# Minibinder design against rice Expansin-A10

The target was the expansin-like EG45 domain of Expansin-A10 from Oryza sativa subsp. japonica.

Target sequence: GGACGFGDLGKHGYGMATVGLSTALFERGAACGGCYEVKCVDDLKYCLPGTSIVVTATNFCAPNFGLPADAGGVCNPPNHHFLLPIQSFEKIALWKAGVMPIQYRRVNCLRDGG

Starting binder sequence: MKKRKAEVIIKGKNFVKLYKVPAEDFLSLFEKPSGELREALERLLSELSPEERKRFEKALRNFLEDYKEDDEDDEWGLIFPFSGGAYFSVRIRP

Predicted starting complex, target first:
């Protein structure tokens, strides 16, 4: 399962709405289960206008000190980084964008099972 | 209490600056004539192409506007990577 110990993410209703957080944002697991609204903010041709997603922090995006931050070490400290699964990324930006600027806010998670 | 903090990362070609300042200081960044945070930001801006600078400044001003209009007491953030490894982020939280 994810670094937060949720096991099979499909069984918790999270599906494709998960995210990994870099060290500075993950805070040793304190962020686990938190929900964030994320949108693409670079107006070049990559952002899908008027879109945002809500994702749940379920995974840790580990540093890779063998790579520079702009080439695969995107989660190296001190960086703040949201590692979005491709299915979530595609909802707010063209997949060819790769690494995109974002704006985010902490939000209440959607209630499930009402 | 007005004790929300802005955690700011400004990374240029040959420098990295980390700040933790009252959110008010960050939110009024463009209204103040100087300060360590302002100087670090201007140093970063001087390393950007005109196009990257324009994109970033627009995103930052929009972020500041959105934050000021939202009365939620939650965490907000902007994360803006640049070509060549330069980097800006801000995280505003209680």
């Amino acid at each position: 399962g994810g670094a937060c110990g949720f096991g099979d993410l499909g069984k918790h209703g999270y599906g494709m709405a998960t995210v990994g957080l870099s060290t500075a944002l993950f805070e040793r697991g304190a962020a686990c289960g938190g929900c964030y609204e994320v949108k693409c903010v670079d107006d070049l041709k990559y952002c899908l206008p008027g879109t945002s997603i809500v994702v749940t922090a379920t995974n840790f995006c580990a540093p890779n000190f063998g790579l520079p931050a702009d080439a695969g070490g995107v989660c190296n400290p001190p960086n703040h980084h949201f590692l979005l699964p491709i299915q979530s990324f595609e909802k707010i930006a063209l997949w060819k964008a790769g690494v995109m600027p974002i704006q985010y806010r902490r939000v209440n998670c959607l209630r499930d099972g009402g | 209490m007005k004790k929300r903090k802005a955690e700011v990362i400004i990374k240029g070609k040959n420098f990295v600056k980390l700040y933790k300042v009252p959110a008010e200081d960050f939110l009024s960044l463009f209204e103040k004539p100087s300060g360590e945070l302002r100087e670090a930001l201007e140093r970063l801006l001087s390393e950007l192409s005109p196009e990257e600078r324009k994109r970033f400044e627009k995103a930052l001003r929009n972020f500041l506007e959105d934050y000021k209009e939202d009365d939620e007491d939650d965490e907000w953030g902007l994360i803006f990577p640049f070509s060549g490894g330069a980097y800006f982020s801000v995280r505003i939280r209680p």

All structures and binding effects described here were predicted by computation, not measured in a laboratory.

## R55F and R91Q

In the starting binder, the first baseline, helix residue Arg55 formed a salt bridge with target Asp42 and touched Leu44. Binder Arg91, on strand 4, paired with target Glu27, hydrogen-bonded to the Ala24 backbone and lay against Leu25 and His80. Together, R55F and R91Q were predicted to disfavor complex formation.

Phe55 touched only target Asp43, and Gln91 hydrogen-bonded to target Tyr104. Removing two positive charges from beside acidic residues probably cost more than these contacts returned.

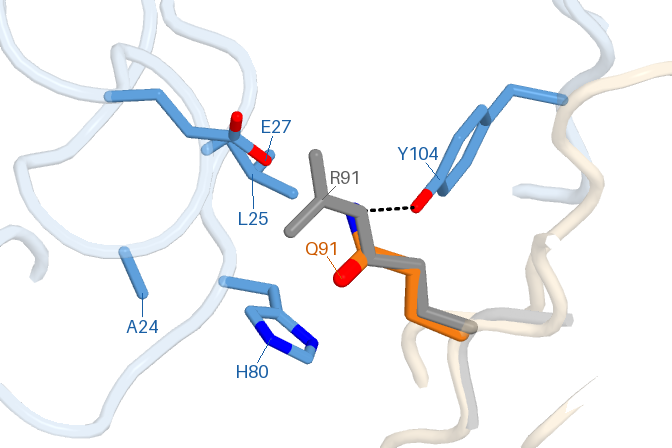
R91Q near target Ala24, Leu25, Glu27, His80 and Tyr104, with the old side chain gray, the new one orange and target residues blue. Only one of the repeated predictions is pictured each time, with dashes for its possible hydrogen bonds; a bond that most other predictions lack is treated as absent in the text.

## D74W and E75Q

In a binder loop, Asp74 touched target Arg106, while Glu75 hydrogen-bonded to target Tyr104 and paired backbones with Arg106. In the modelling, D74W with E75Q appeared neutral, and the baseline stayed.

Trp74 still touched Arg106, and Gln75 kept the backbone bond but lost Tyr104, suggesting that the backbone mattered more here than the side chains.

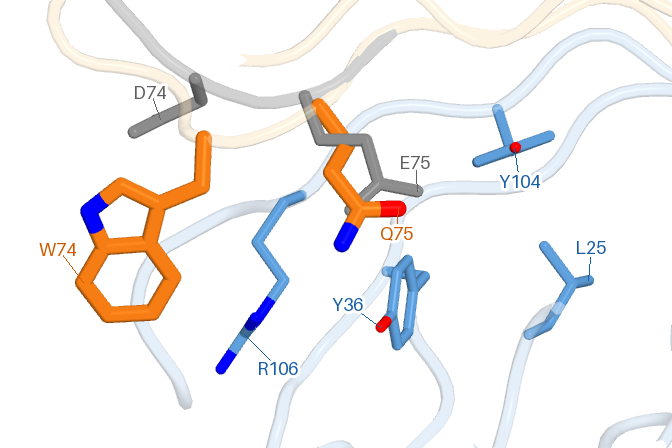
D74W and E75Q with target Leu25, Tyr36, Tyr104 and Arg106.

## I9F and R91H

Ile9, on binder strand 1, rested against target Pro78 and His80, and Arg91 bridged to target Glu27. Predicted binding after I9F and R91H was worse than that of the baseline.

Phe9 exchanged target His80 for Asn79. His91 met target Leu25, His80 and Tyr104 but lost Glu27 and Ala24, plausibly because histidine is shorter than arginine and usually uncharged.

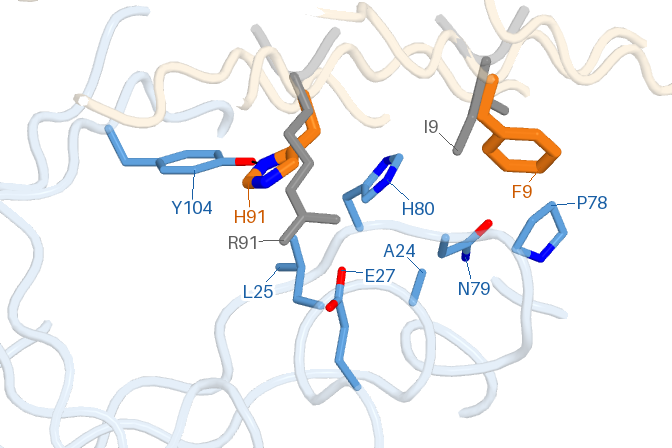
I9F and R91H with target Ala24, Leu25, Glu27, Pro78, Asn79, His80 and Tyr104.

## F63Y and G77Q

Binder helix residue Phe63 lay against target Gln103, and Gly77 on strand 3 paired backbones with target Tyr104. As modelled, F63Y with G77Q probably disfavored complex formation, though with some doubt.

Both contacts survived, and Gln77 added a hydrogen bond to Tyr104. However, the salt bridge from binder Asp66 to target Lys39 disappeared, so the added bulk may have disturbed the surrounding fit.

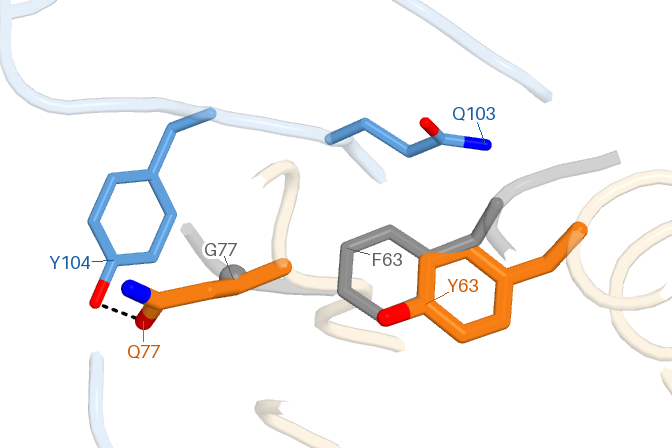
F63Y and G77Q beside target Gln103 and Tyr104.

## R55K and F63T

This design changed two binder helix residues: Arg55, which contacted target Asp42 and Leu44, and Phe63, which touched target Gln103. In the predictions the pair appeared neutral, and it was not kept.

Lys55 preserved the Asp42 salt bridge, and Thr63 hydrogen-bonded to Gln103. Binder Asp66 again lost target Lys39, but new contacts from binder Tyr67 to target Tyr104 and Arg105 may have compensated.

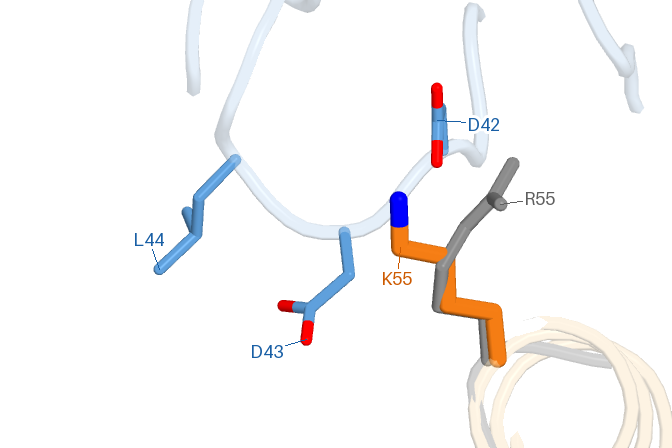
R55K beside target Asp42, Asp43 and Leu44.

## Y87T and R91Q

On binder strand 4, Tyr87 leaned on target Asn79 and hydrogen-bonded to the His80 backbone, while Arg91 bonded to target Glu27 and Ala24. Computed binding after Y87T and R91Q fell below that of the baseline.

Thr87 made no lasting contact, and Gln91 only rested against target Leu25 and His80. Both shorter side chains gave up polar bonds, and either could explain the decline.

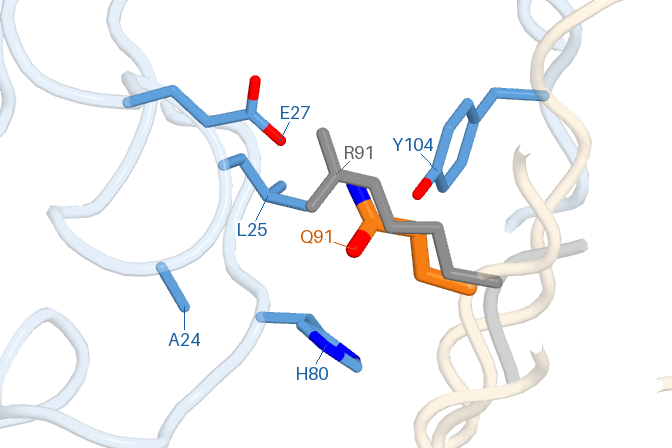
R91Q among target Ala24, Leu25, Glu27, His80 and Tyr104.

## L18E and S89A

Leu18 on binder strand 2 touched target Pro78, and Ser89 on strand 4 hydrogen-bonded to target His80. L18E with S89A was predicted to favor complex formation, and this design became the baseline.

Glu18 still touched Pro78, and Ala89 sat against His80 without the hydrogen bond. A methyl group may suit that spot because, unlike a hydroxyl, it sheds water cheaply, but neither change was tested alone.

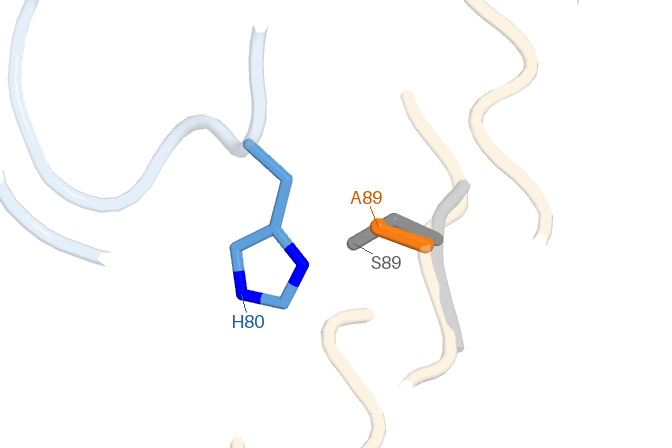
S89A beside target His80.

## K5I and Y87H

Lys5 on binder strand 1 had no consistent target partner, whereas Tyr87 engaged target Asn79 and the His80 backbone. In the modelling, K5I with Y87H appeared to boost binding slightly, and both were carried forward.

Ile5 stayed out of the interface. His87 kept tyrosine's contacts and also nestled against His80, so the smaller ring may have fitted this target loop better, although an indirect effect of Ile5 remained possible.

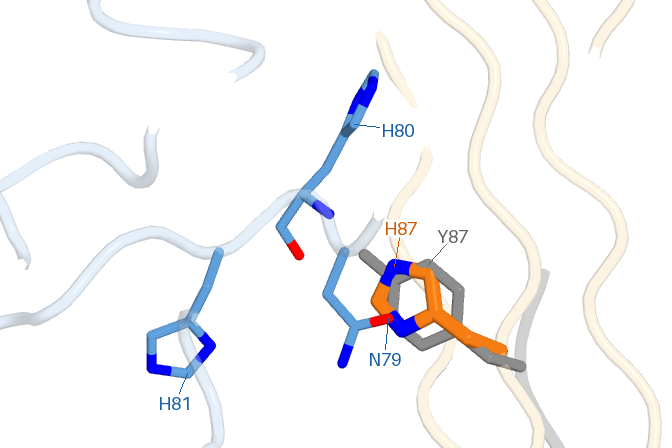
Y87H with target Asn79, His80 and His81.

## W76L and H87N

Trp76 on binder strand 3 lay across target Gln103 and Arg105, and His87 held target Asn79 and His80. Predicted binding after W76L and H87N was weaker than the baseline's.

Leu76 retained only Arg105, while Asn87 grazed Asn79 and lost the His80 backbone bond. Giving up two aromatic rings likely left the surfaces less well matched.

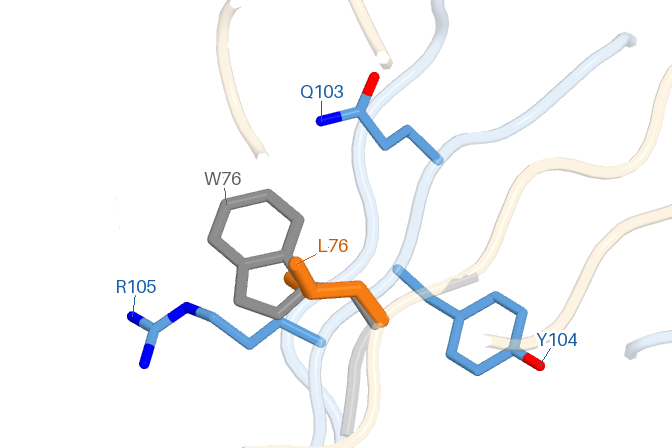
W76L with target Gln103, Tyr104 and Arg105.

## H87P and A89S

Binder His87 and Ala89 both touched target His80, with His87 also reaching Asn79. H87P combined with the reversion A89S was computed to disfavor complex formation.

Ser89 regained its hydrogen bond to His80, but Pro87 had no stable contact with the target. Proline also lacks a backbone amide hydrogen and may have weakened the binder's strand.

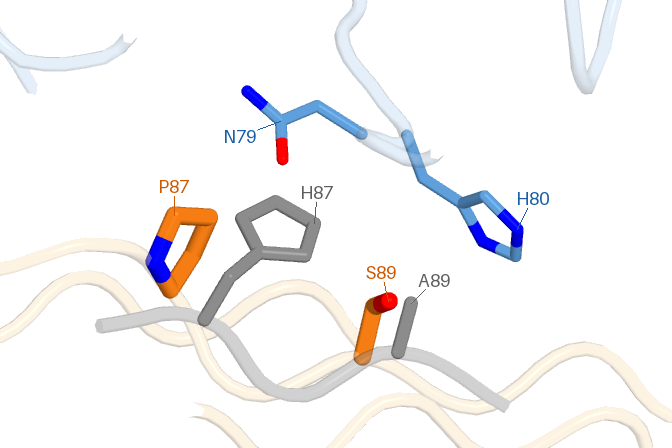
H87P and A89S beside target Asn79 and His80.

## R4M and L78F

Binder loop residue Arg4 made no regular target contact, and Leu78 on strand 3 only brushed target Val41, Ile102, Gln103 and Tyr104. In the predictions, R4M with L78F appeared to improve binding slightly, and both joined the baseline.

Met4 remained off the interface, and Phe78 brushed the same residues. Nearby, binder Glu75 settled against target Tyr104, while binder Asp74 lost target Arg105. These contacts did not explain the gain.

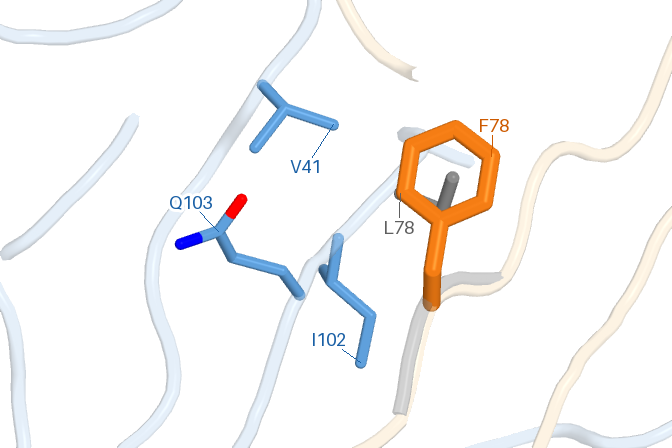
L78F near target Val41, Ile102 and Gln103.

## K11L and F80K

Lys11 on binder strand 1 hydrogen-bonded to target Asn79, and Phe80 on strand 3 rested on target Pro101. Modelled binding after K11L and F80K was on par with that of the baseline, which was retained.

Leu11 lost the hydrogen bond. Lys80 kept Pro101 and bridged to target Asp42, but binder Arg55 and Lys58 lost their salt bridges to the same acidic loop. The new charge seemingly replaced existing pairings instead of adding to them.

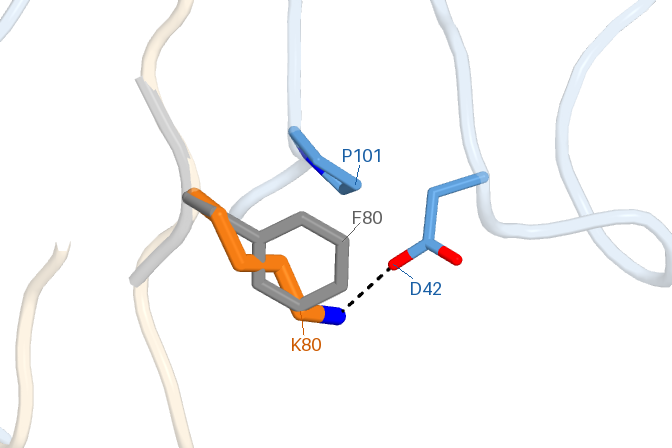
F80K with target Asp42 and Pro101.

## D66E and G84Y

Binder helix residue Asp66 bonded to target Lys39 and Gln103, and loop residue Gly84 made a backbone hydrogen bond to target Asp70. D66E with G84Y was predicted to leave complex formation essentially unaffected, and neither was kept.

Glu66 preserved both interactions, suggesting that either acid could serve. Tyr84 only skimmed Asp70, and binder Lys11 lost target Asn79, without evident net cost.

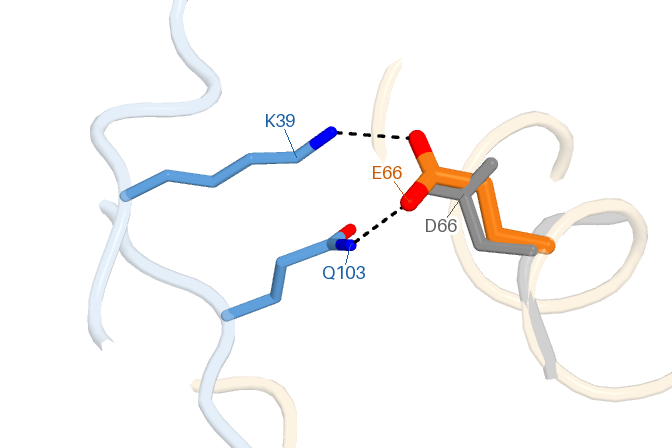
D66E with target Lys39 and Gln103.

## I9E and H87T

Binder Ile9 touched target Pro78 and His80, while His87 engaged Asn79 and His80 in the same target loop. In the modelling, I9E with H87T appeared to compromise binding.

Glu9 kept only Pro78, and Thr87 scarcely reached Asn79. Both positions had let go of His80, a likely cause of the decline.

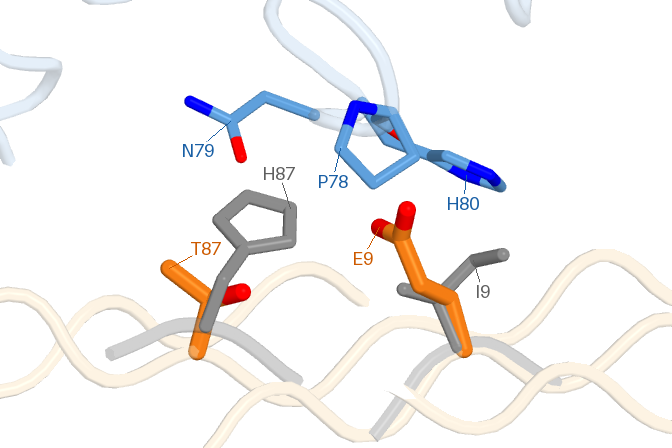
I9E and H87T with target Pro78, Asn79 and His80.

## R4M, K5I, L18E, L78F, Y87H and S89A together

The best design carried these six changes and was predicted to bind far better than the starting binder, with a confidently modelled interface.

Final sequence: MKKMIAEVIIKGKNFVKEYKVPAEDFLSLFEKPSGELREALERLLSELSPEERKRFEKALRNFLEDYKEDDEDDEWGFIFPFSGGAHFAVRIRP

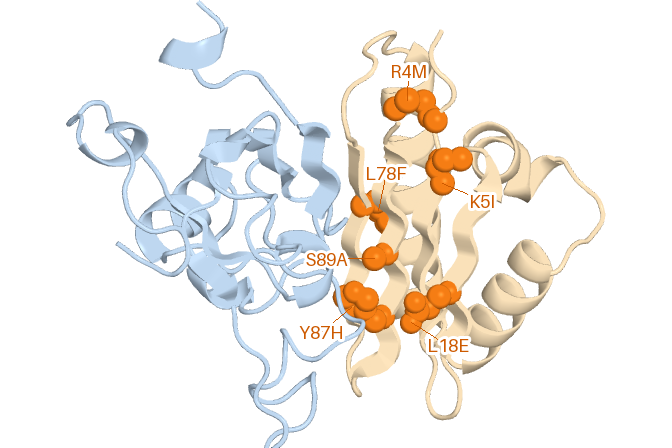
The final complex, with the target pale blue, the binder pale orange and side chains that differ from the start as orange spheres.

## What this target wants from a binder

The predictions favored a binder whose backbone paired with the target strand at Ile102, Tyr104 and Arg106, through binder Ile79, Gly77 and Glu75. Nonpolar side chains accompanied this pairing: binder Ile79 met target His80, Phe82, Ile102 and Tyr104, and binder Pro81 covered target Val99 to Pro101. Neither was varied.

At the target loop from Pro78 to His80, the favored binder had isoleucine at 9, a hydrogen-bonding ring such as histidine at 87, and a small residue such as alanine at 89. It also matched charges, with Arg91 and Arg93 facing target Glu27, positive residues at 55 and 58 facing target Asp42 and Asp43, and an acid at 66 facing target Lys39.

The predictions argued against replacing binder Arg91 with glutamine or histidine, placing threonine, asparagine or proline at 87, or placing phenylalanine or glutamate at 9. R55F, W76L and, less certainly, F63Y with G77Q also appeared in poorer designs. Because every change came paired with another, these single-position preferences remained inferences.